# Mutants of a minibinder against Paenibacillus CheW

The starting design was a helical minibinder of 86 residues, modelled with its first helix lying across strands of the target, the chemotaxis protein CheW from Paenibacillus.

Target sequence: MTVVNQEQFVEIGIAGERYAFRIQDIREIIKMQQITEIPNSKPYLLGVFNLRGTVAPAVSLRKRFGLPEIPFTNSSRIVIVNDGDAMVGLIVDQVYQVTSFREIQPPPERIGGLENRYVAGIGKTGDGLVSLLKLERIMYDDIIHR

Starting design: EELDELRENLFLLKAMNDEELEEAYEAFKEFMRRRGLEGKVEEYWKIYREGAEKVEKGEFFNPKYEEPFKVFMEFMREFGRERRRR

Predicted complex (target, then binder):
Amino acid sequence: MTVVNQEQFVEIGIAGERYAFRIQDIREIIKMQQITEIPNSKPYLLGVFNLRGTVAPAVSLRKRFGLPEIPFTNSSRIVIVNDGDAMVGLIVDQVYQVTSFREIQPPPERIGGLENRYVAGIGKTGDGLVSLLKLERIMYDDIIHR
Amino acid sequence: EELDELRENLFLLKAMNDEELEEAYEAFKEFMRRRGLEGKVEEYWKIYREGAEKVEKGEFFNPKYEEPFKVFMEFMREFGRERRRR
Repeated sequence: MTVVNQEQFVEIGIAGERYAFRIQDIREIIKMQQITEIPNSKPYLLGVFNLRGTVAPAVSLRKRFGLPEIPFTNSSRIVIVNDGDAMVGLIVDQVYQVTSFREIQPPPERIGGLENRYVAGIGKTGDGLVSLLKLERIMYDDIIHR
Repeated sequence: EELDELRENLFLLKAMNDEELEEAYEAFKEFMRRRGLEGKVEEYWKIYREGAEKVEKGEFFNPKYEEPFKVFMEFMREFGRERRRR
């Protein structure tokens, strides 16, 4: 029996939609932490939090995607990702699982919402579609809706 | 790879609140019962909880627990799919 190695992802939820990051982009997943707000920062930068003695920025993916904020819930999580030697916390509505996709399709040709510019591909599951996210566009693309 | 999958699943377990942990444990008991492993439930669950406490330090893997961790990954894949369908 031959084991087929497939690229693995961590699947997350934002506003009822499914997204995923490549597993190598993720350092850890933690419960919500107390966020210290930074006045007059970018809307999607909620502030900073303490990760075992290291200060890390907290980025709201809802706000990054141009979605309304909601109060955090018991399902809200922080996904810790690398930014070079530093770490950034991405706040998501929930984290589902570690998974892989047999088929990955290119993103839709028409660029509709803000989230399409963050999408590298579409993963197919038995239950639906998952948008595969470009971490670098989320972290460094400062195209501001001004 | 398999170590990356184990690591992230231990982080998922560590991040569960009390309600999620109770749900996961009940699901794990049923998962093990279906496989004729109900006698190993407490032993394996303890291994997973200890691994979760060590995961942030990178000290989670121990080769002598390879079989329990293989079972854990199979369980988490099944449990994750069930939660998505809610």

On binder helix 1, Asp4 and Glu8 rested against target Ile23, Phe11 against target Glu28, and Leu12 and Ala15 against a largely hydrophobic patch around target Ile29 and Ile30. Salt bridges joined binder Glu20 to target Arg77, binder Glu56 to target Arg52, and binder Arg84 to target Glu11 and Asp127. All structures and changes in binding came from computation, not experiment. Every mutation was in the binder, and the starting design was the initial running best.

(1) Phe11 to Leu made predicted binding far weaker. The phenyl ring had lain against target Glu28, and the mutant could not be placed reliably. Leucine is also hydrophobic, so the ring's size or flat face probably mattered.

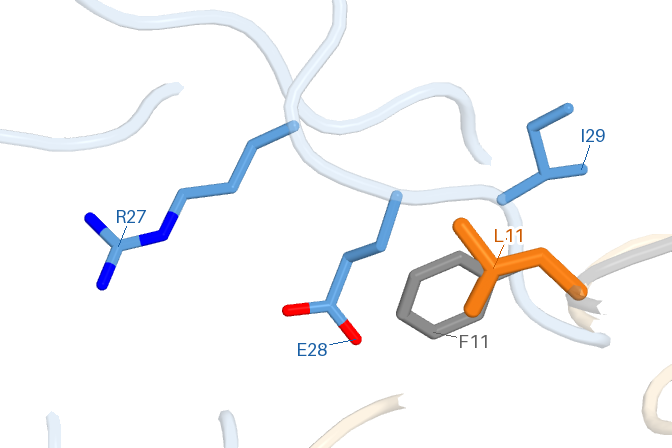
Phe11 to Leu, overlaid on the earlier pose, with the old side chain gray, the new one orange and target Arg27, Glu28 and Ile29 blue. Each close-up shows one of several predicted models, with close polar atoms joined by dashes; the text follows the consensus of the predictions, so the two can differ.

(2) Phe11 to Thr with Glu56 to Asp was far inferior by the score, and no dependable pose emerged. Threonine offers little surface to cover target Glu28 and is a poor helix former, while the shorter aspartate may not have reached target Arg52. Either could have been responsible.

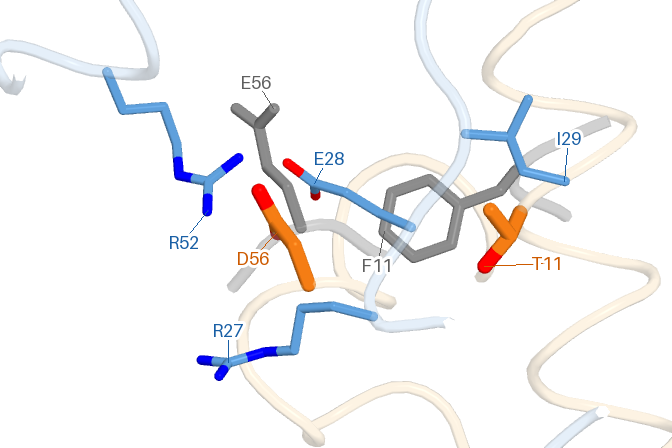
Phe11 to Thr and Glu56 to Asp, with target Arg27, Glu28, Ile29 and Arg52.

(3) Leu12 to Ile left predicted binding about the same and was not kept. Isoleucine still met target Ile29 and Val95, suggesting that this patch accepts either aliphatic shape, but it lost target Gln97. Binder Glu8 gained contact with target Val10, while binder Met16 and Asn17 lost hydrogen bonds to target Lys31 and Asn74.

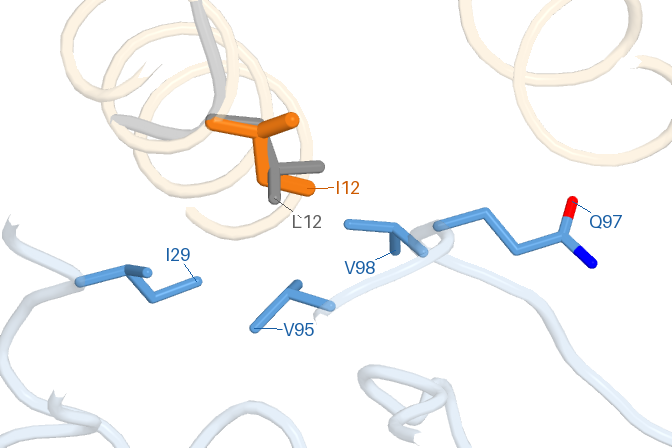
Leu12 to Ile, with target Ile29, Val95, Gln97 and Val98.

(4) The mutant combining Asn9 to Tyr and Ala15 to Asp was predicted to bind much more weakly. Its placement was uncertain. Asn9 had only grazed target Val98, whereas Ala15 had fitted against target Ile30, its backbone hydrogen-bonded to target Arg77. A charge in that nonpolar contact was plausibly costly, although the bulky tyrosine may have contributed.

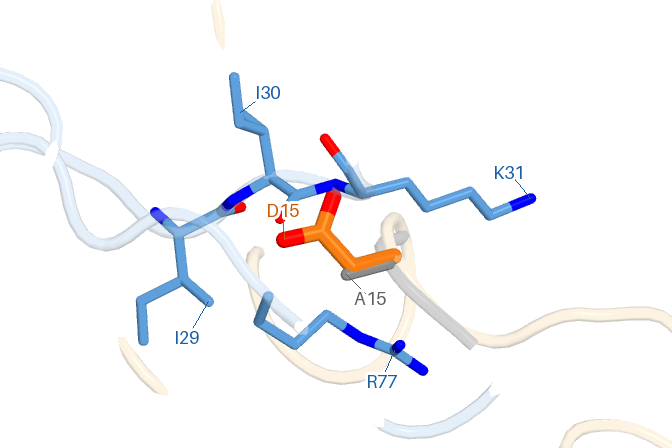
Ala15 to Asp, overlaid on the earlier pose, with target Ile29, Ile30, Lys31 and Arg77.

(5) With Asp4 to Ala and Glu56 to Lys, predicted binding was far weaker, and the pose was unresolved. Asp4 had touched target Ile23, and Glu56 had paired with target Arg52 despite the nearby negative charge of target Glu28. Lysine might suit that glutamate but would be expected to repel the arginine. Neither mutation was tested alone.

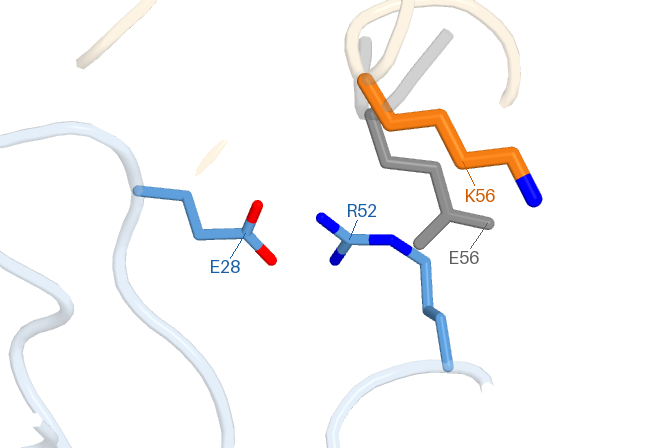
Glu56 to Lys, with target Glu28 and Arg52.

(6) Phe11 to Gln was far inferior to the running best by the score. No convincing arrangement replaced the ring's contact with target Glu28. A flexible polar side chain apparently could not stand in for a rigid aromatic surface.

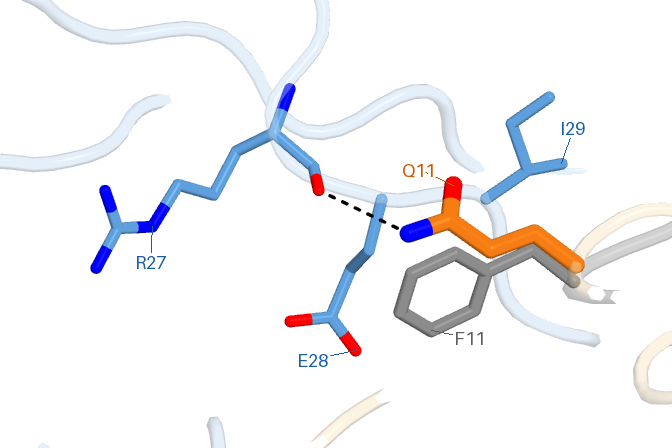
Phe11 to Gln, with target Arg27, Glu28 and Ile29.

(7) Arg7 to Ser together with Asn9 to His gave much weaker predicted binding and no trustworthy pose. Arg7 had hydrogen-bonded to the backbone of target Arg27, probably beyond the reach of serine. Any effect of histidine near target Val98 could not be separated from that loss.

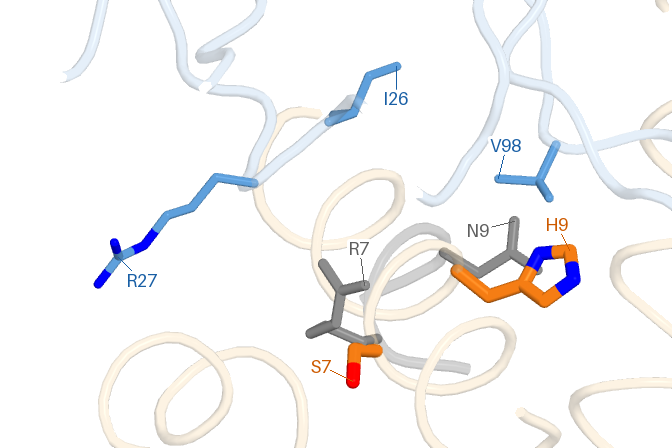
Arg7 to Ser and Asn9 to His, with target Ile26, Arg27 and Val98.

(8) Carrying Glu8 to Gln and Phe11 to Glu, the binder was predicted to bind far more weakly. Its position on the target was undetermined. Glutamine preserved the size of the side chain that had met target Ile23, so the likelier cause was exchanging the ring for a negative charge beside target Glu28.

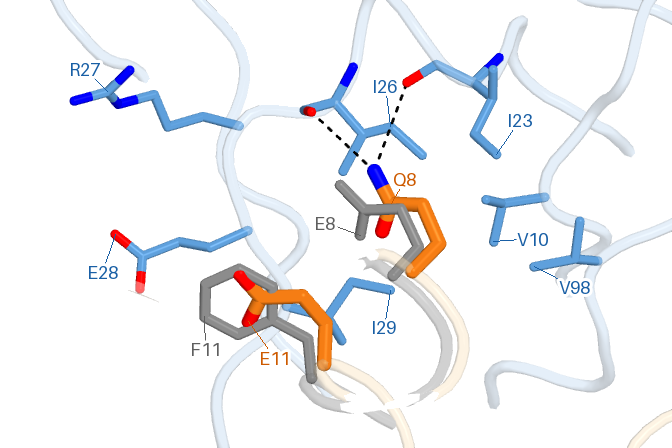
Glu8 to Gln and Phe11 to Glu, with target residues including Val10, Ile23, Ile26 and Glu28.

(9) Asp4 to Ala with Asn9 to His was inferior by the score. The original residues had bordered target Ile23 and Val98, and the new pose was too uncertain to explain the loss. The drop was smaller than in mutants 5 and 7, which each shared one of these mutations, hinting that Glu56 to Lys and Arg7 to Ser had done harm of their own.

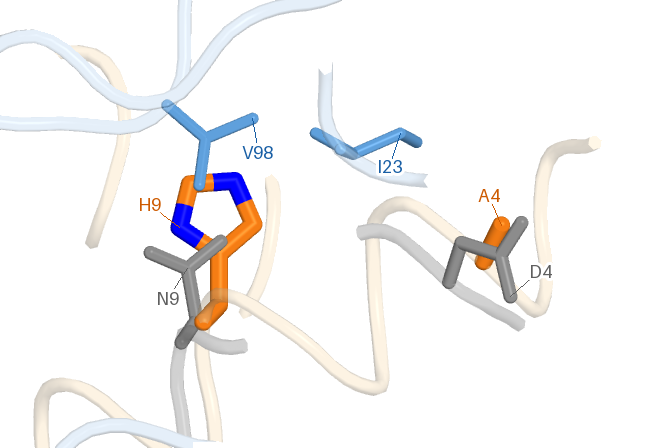
Asp4 to Ala and Asn9 to His, with target Ile23 and Val98.

(10) Glu5 to Arg plus Arg85 to Tyr made predicted binding much weaker, leaving no well-defined complex. Glu5 had hydrogen-bonded to target Gln8, and Arg85 had just reached target Asp127. A long cation may have fitted poorly at position 5, or position 85 may have needed its positive charge.

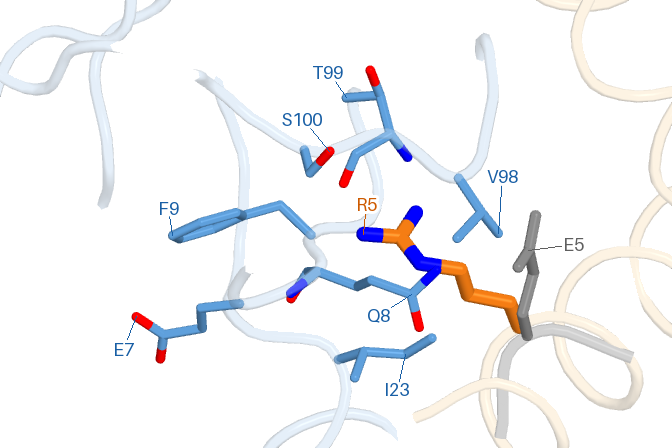
Glu5 to Arg, overlaid on the earlier pose, with target residues including Gln8, Ile23 and Val98.

(11) The pairing of Phe11 to Leu and Arg84 to Ala was far inferior by the score and could not be positioned with confidence. Alanine could not form the salt bridges to target Glu11 and Asp127. However, Phe11 to Leu alone had already caused a large loss, so this said little about position 84.

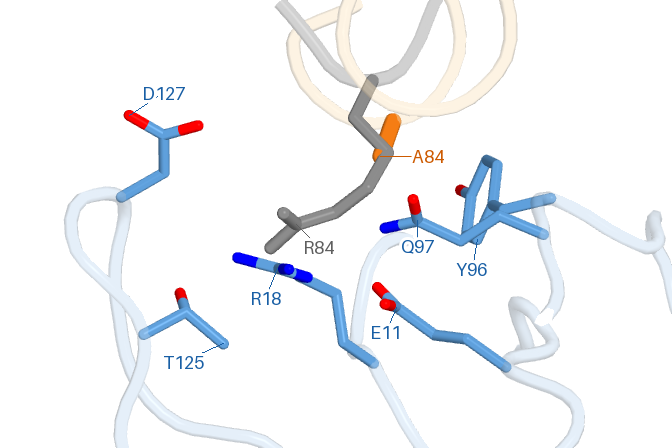
Arg84 to Ala, with target residues including Glu11, Arg18, Tyr96 and Asp127.

(12) When Phe11 to Leu accompanied Leu12 to Ile, predicted binding was far weaker and the pose unreliable. Given mutants 1 and 3, removing the ring from target Glu28 was the probable cause, and reshaping the neighbouring contact with target Ile29 and Val95 did not compensate.

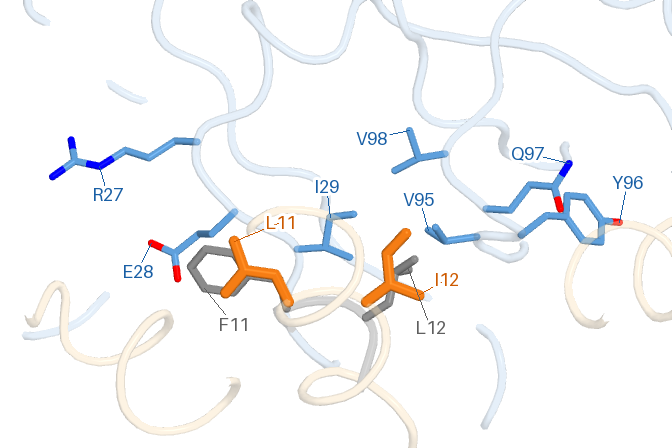
Phe11 to Leu and Leu12 to Ile, with target residues including Glu28, Ile29, Val95 and Gln97.

(13) The mutant with Leu12 to Ile and Met73 to Lys was predicted to bind far more tightly and became the running best. Like the leucine before it, Ile12 sat against target Ile29, Val95 and Gln97. Binder Ala15 gained packing against target Arg77, while the hydrogen bonds from binder Met16 and Asn17 were again lost. Because Leu12 to Ile alone had been neutral, the gain appeared to require Lys73, by itself or in combination. Neither residue at position 73, on helix 4, touched the target consistently, so the contacts did not explain so large a gain.

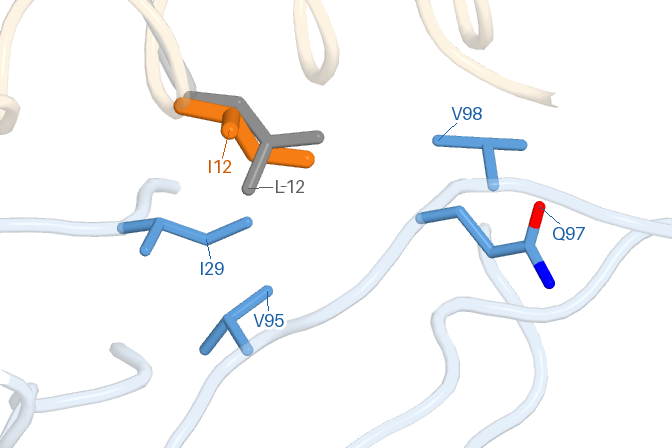
Leu12 to Ile, beside target Ile29, Val95, Gln97 and Val98.

(14) Glu5 to Ala, added to mutant 13, made predicted binding stronger and was carried forward. The glutamate had hydrogen-bonded to target Gln8 and leaned on both it and target Val98; alanine only brushed these and target Ile23. Binder Glu1 gained a backbone hydrogen bond with target Gln8, and binder Asn9 settled against target Val98. A small, helix-favoring residue may have let its neighbours sit better, consistent with the poor result for the mutant carrying arginine here.

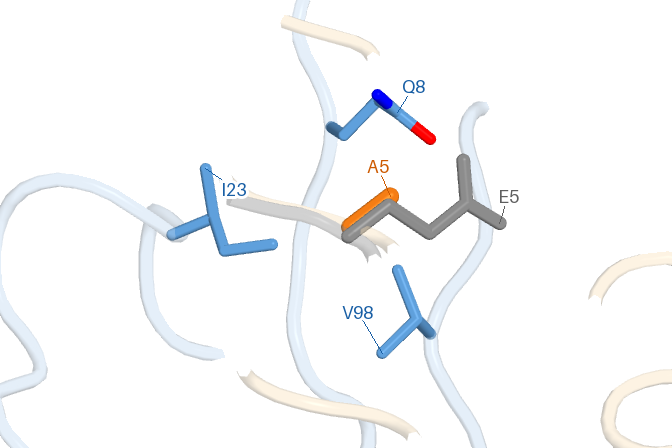
Glu5 to Ala, with target Gln8, Ile23 and Val98.

(15) Met16 to Asp was far inferior by the score and was dropped. The methionine, in the loop after helix 1, had only skimmed target Lys31 and Arg77, and the mutant had no credible pose. Both target residues are positive, so the contacts did not explain why an acid fared badly. Methionine may have supported the binder's own fold.

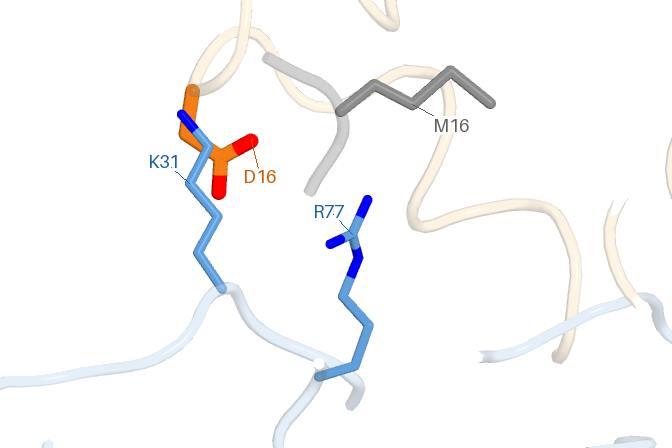
Met16 to Asp, overlaid on the earlier pose, with target Lys31 and Arg77.

(16) Glu8 to Leu with Arg84 to Ala was superior to the running best by the score, and both were kept. Leu8 met the same target residues as the glutamate, Val10, Ile23 and Ile26, a hydrophobic cluster likely to prefer an uncharged partner. Ala84 gave up the salt bridges to target Glu11 and Asp127, but removed a like charge beside target Arg18 while staying against it and target Tyr96. Binder Asn9 gained a hydrogen bond to the backbone of target Val98, binder Arg83 reached target Tyr96, and binder Glu1 replaced Asp4 against target Ile23. Neither mutation could be credited separately.

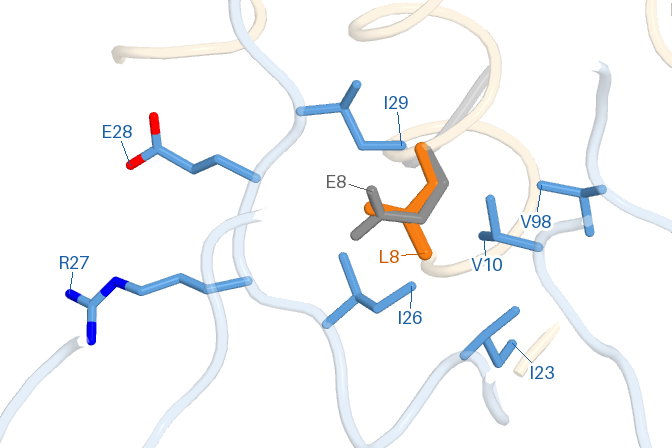
Glu8 to Leu, with target residues including Val10, Ile23 and Ile26.

The best design overall was mutant 16, which carried Glu5 to Ala, Glu8 to Leu, Leu12 to Ile, Met73 to Lys and Arg84 to Ala. It was predicted to bind far more tightly than the starting design. In its confidently modelled interface, binder Lys73 hydrogen-bonded to target Gln8, a possible clue to mutant 13, and binder Arg85 formed a salt bridge with target Asp127.

Final design: EELDALRLNLFILKAMNDEELEEAYEAFKEFMRRRGLEGKVEEYWKIYREGAEKVEKGEFFNPKYEEPFKVFKEFMREFGRERARR

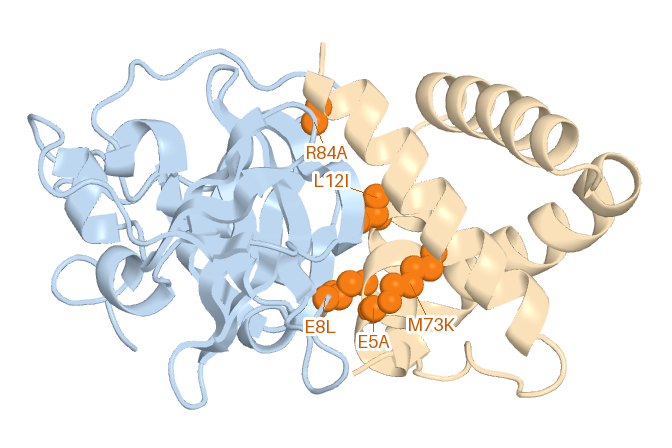
The whole final complex, with the target pale blue, the binder pale orange and side chains that differ from the start as orange spheres.

Against this target, the predictions favored an interface carried by binder helix 1: an aromatic ring at position 11 over target Glu28 and Ile29, an aliphatic residue at 12 against target Ile29 and Val95, and a small residue at 5. Paired mutations gave less direct support to leucine at 8 in the hydrophobic cluster, alanine at 15 against target Ile30, and a long hydrogen-bond donor at 7. Elsewhere, the favored design had lysine at 73 and acids at 20 and 56 facing target Arg77 and Arg52, and it did not need the salt bridges from position 84. The predictions disfavored smaller or polar replacements for Phe11 and aspartate at 16 and, more tentatively, aspartate at 15 or a positive charge at 5 or 56.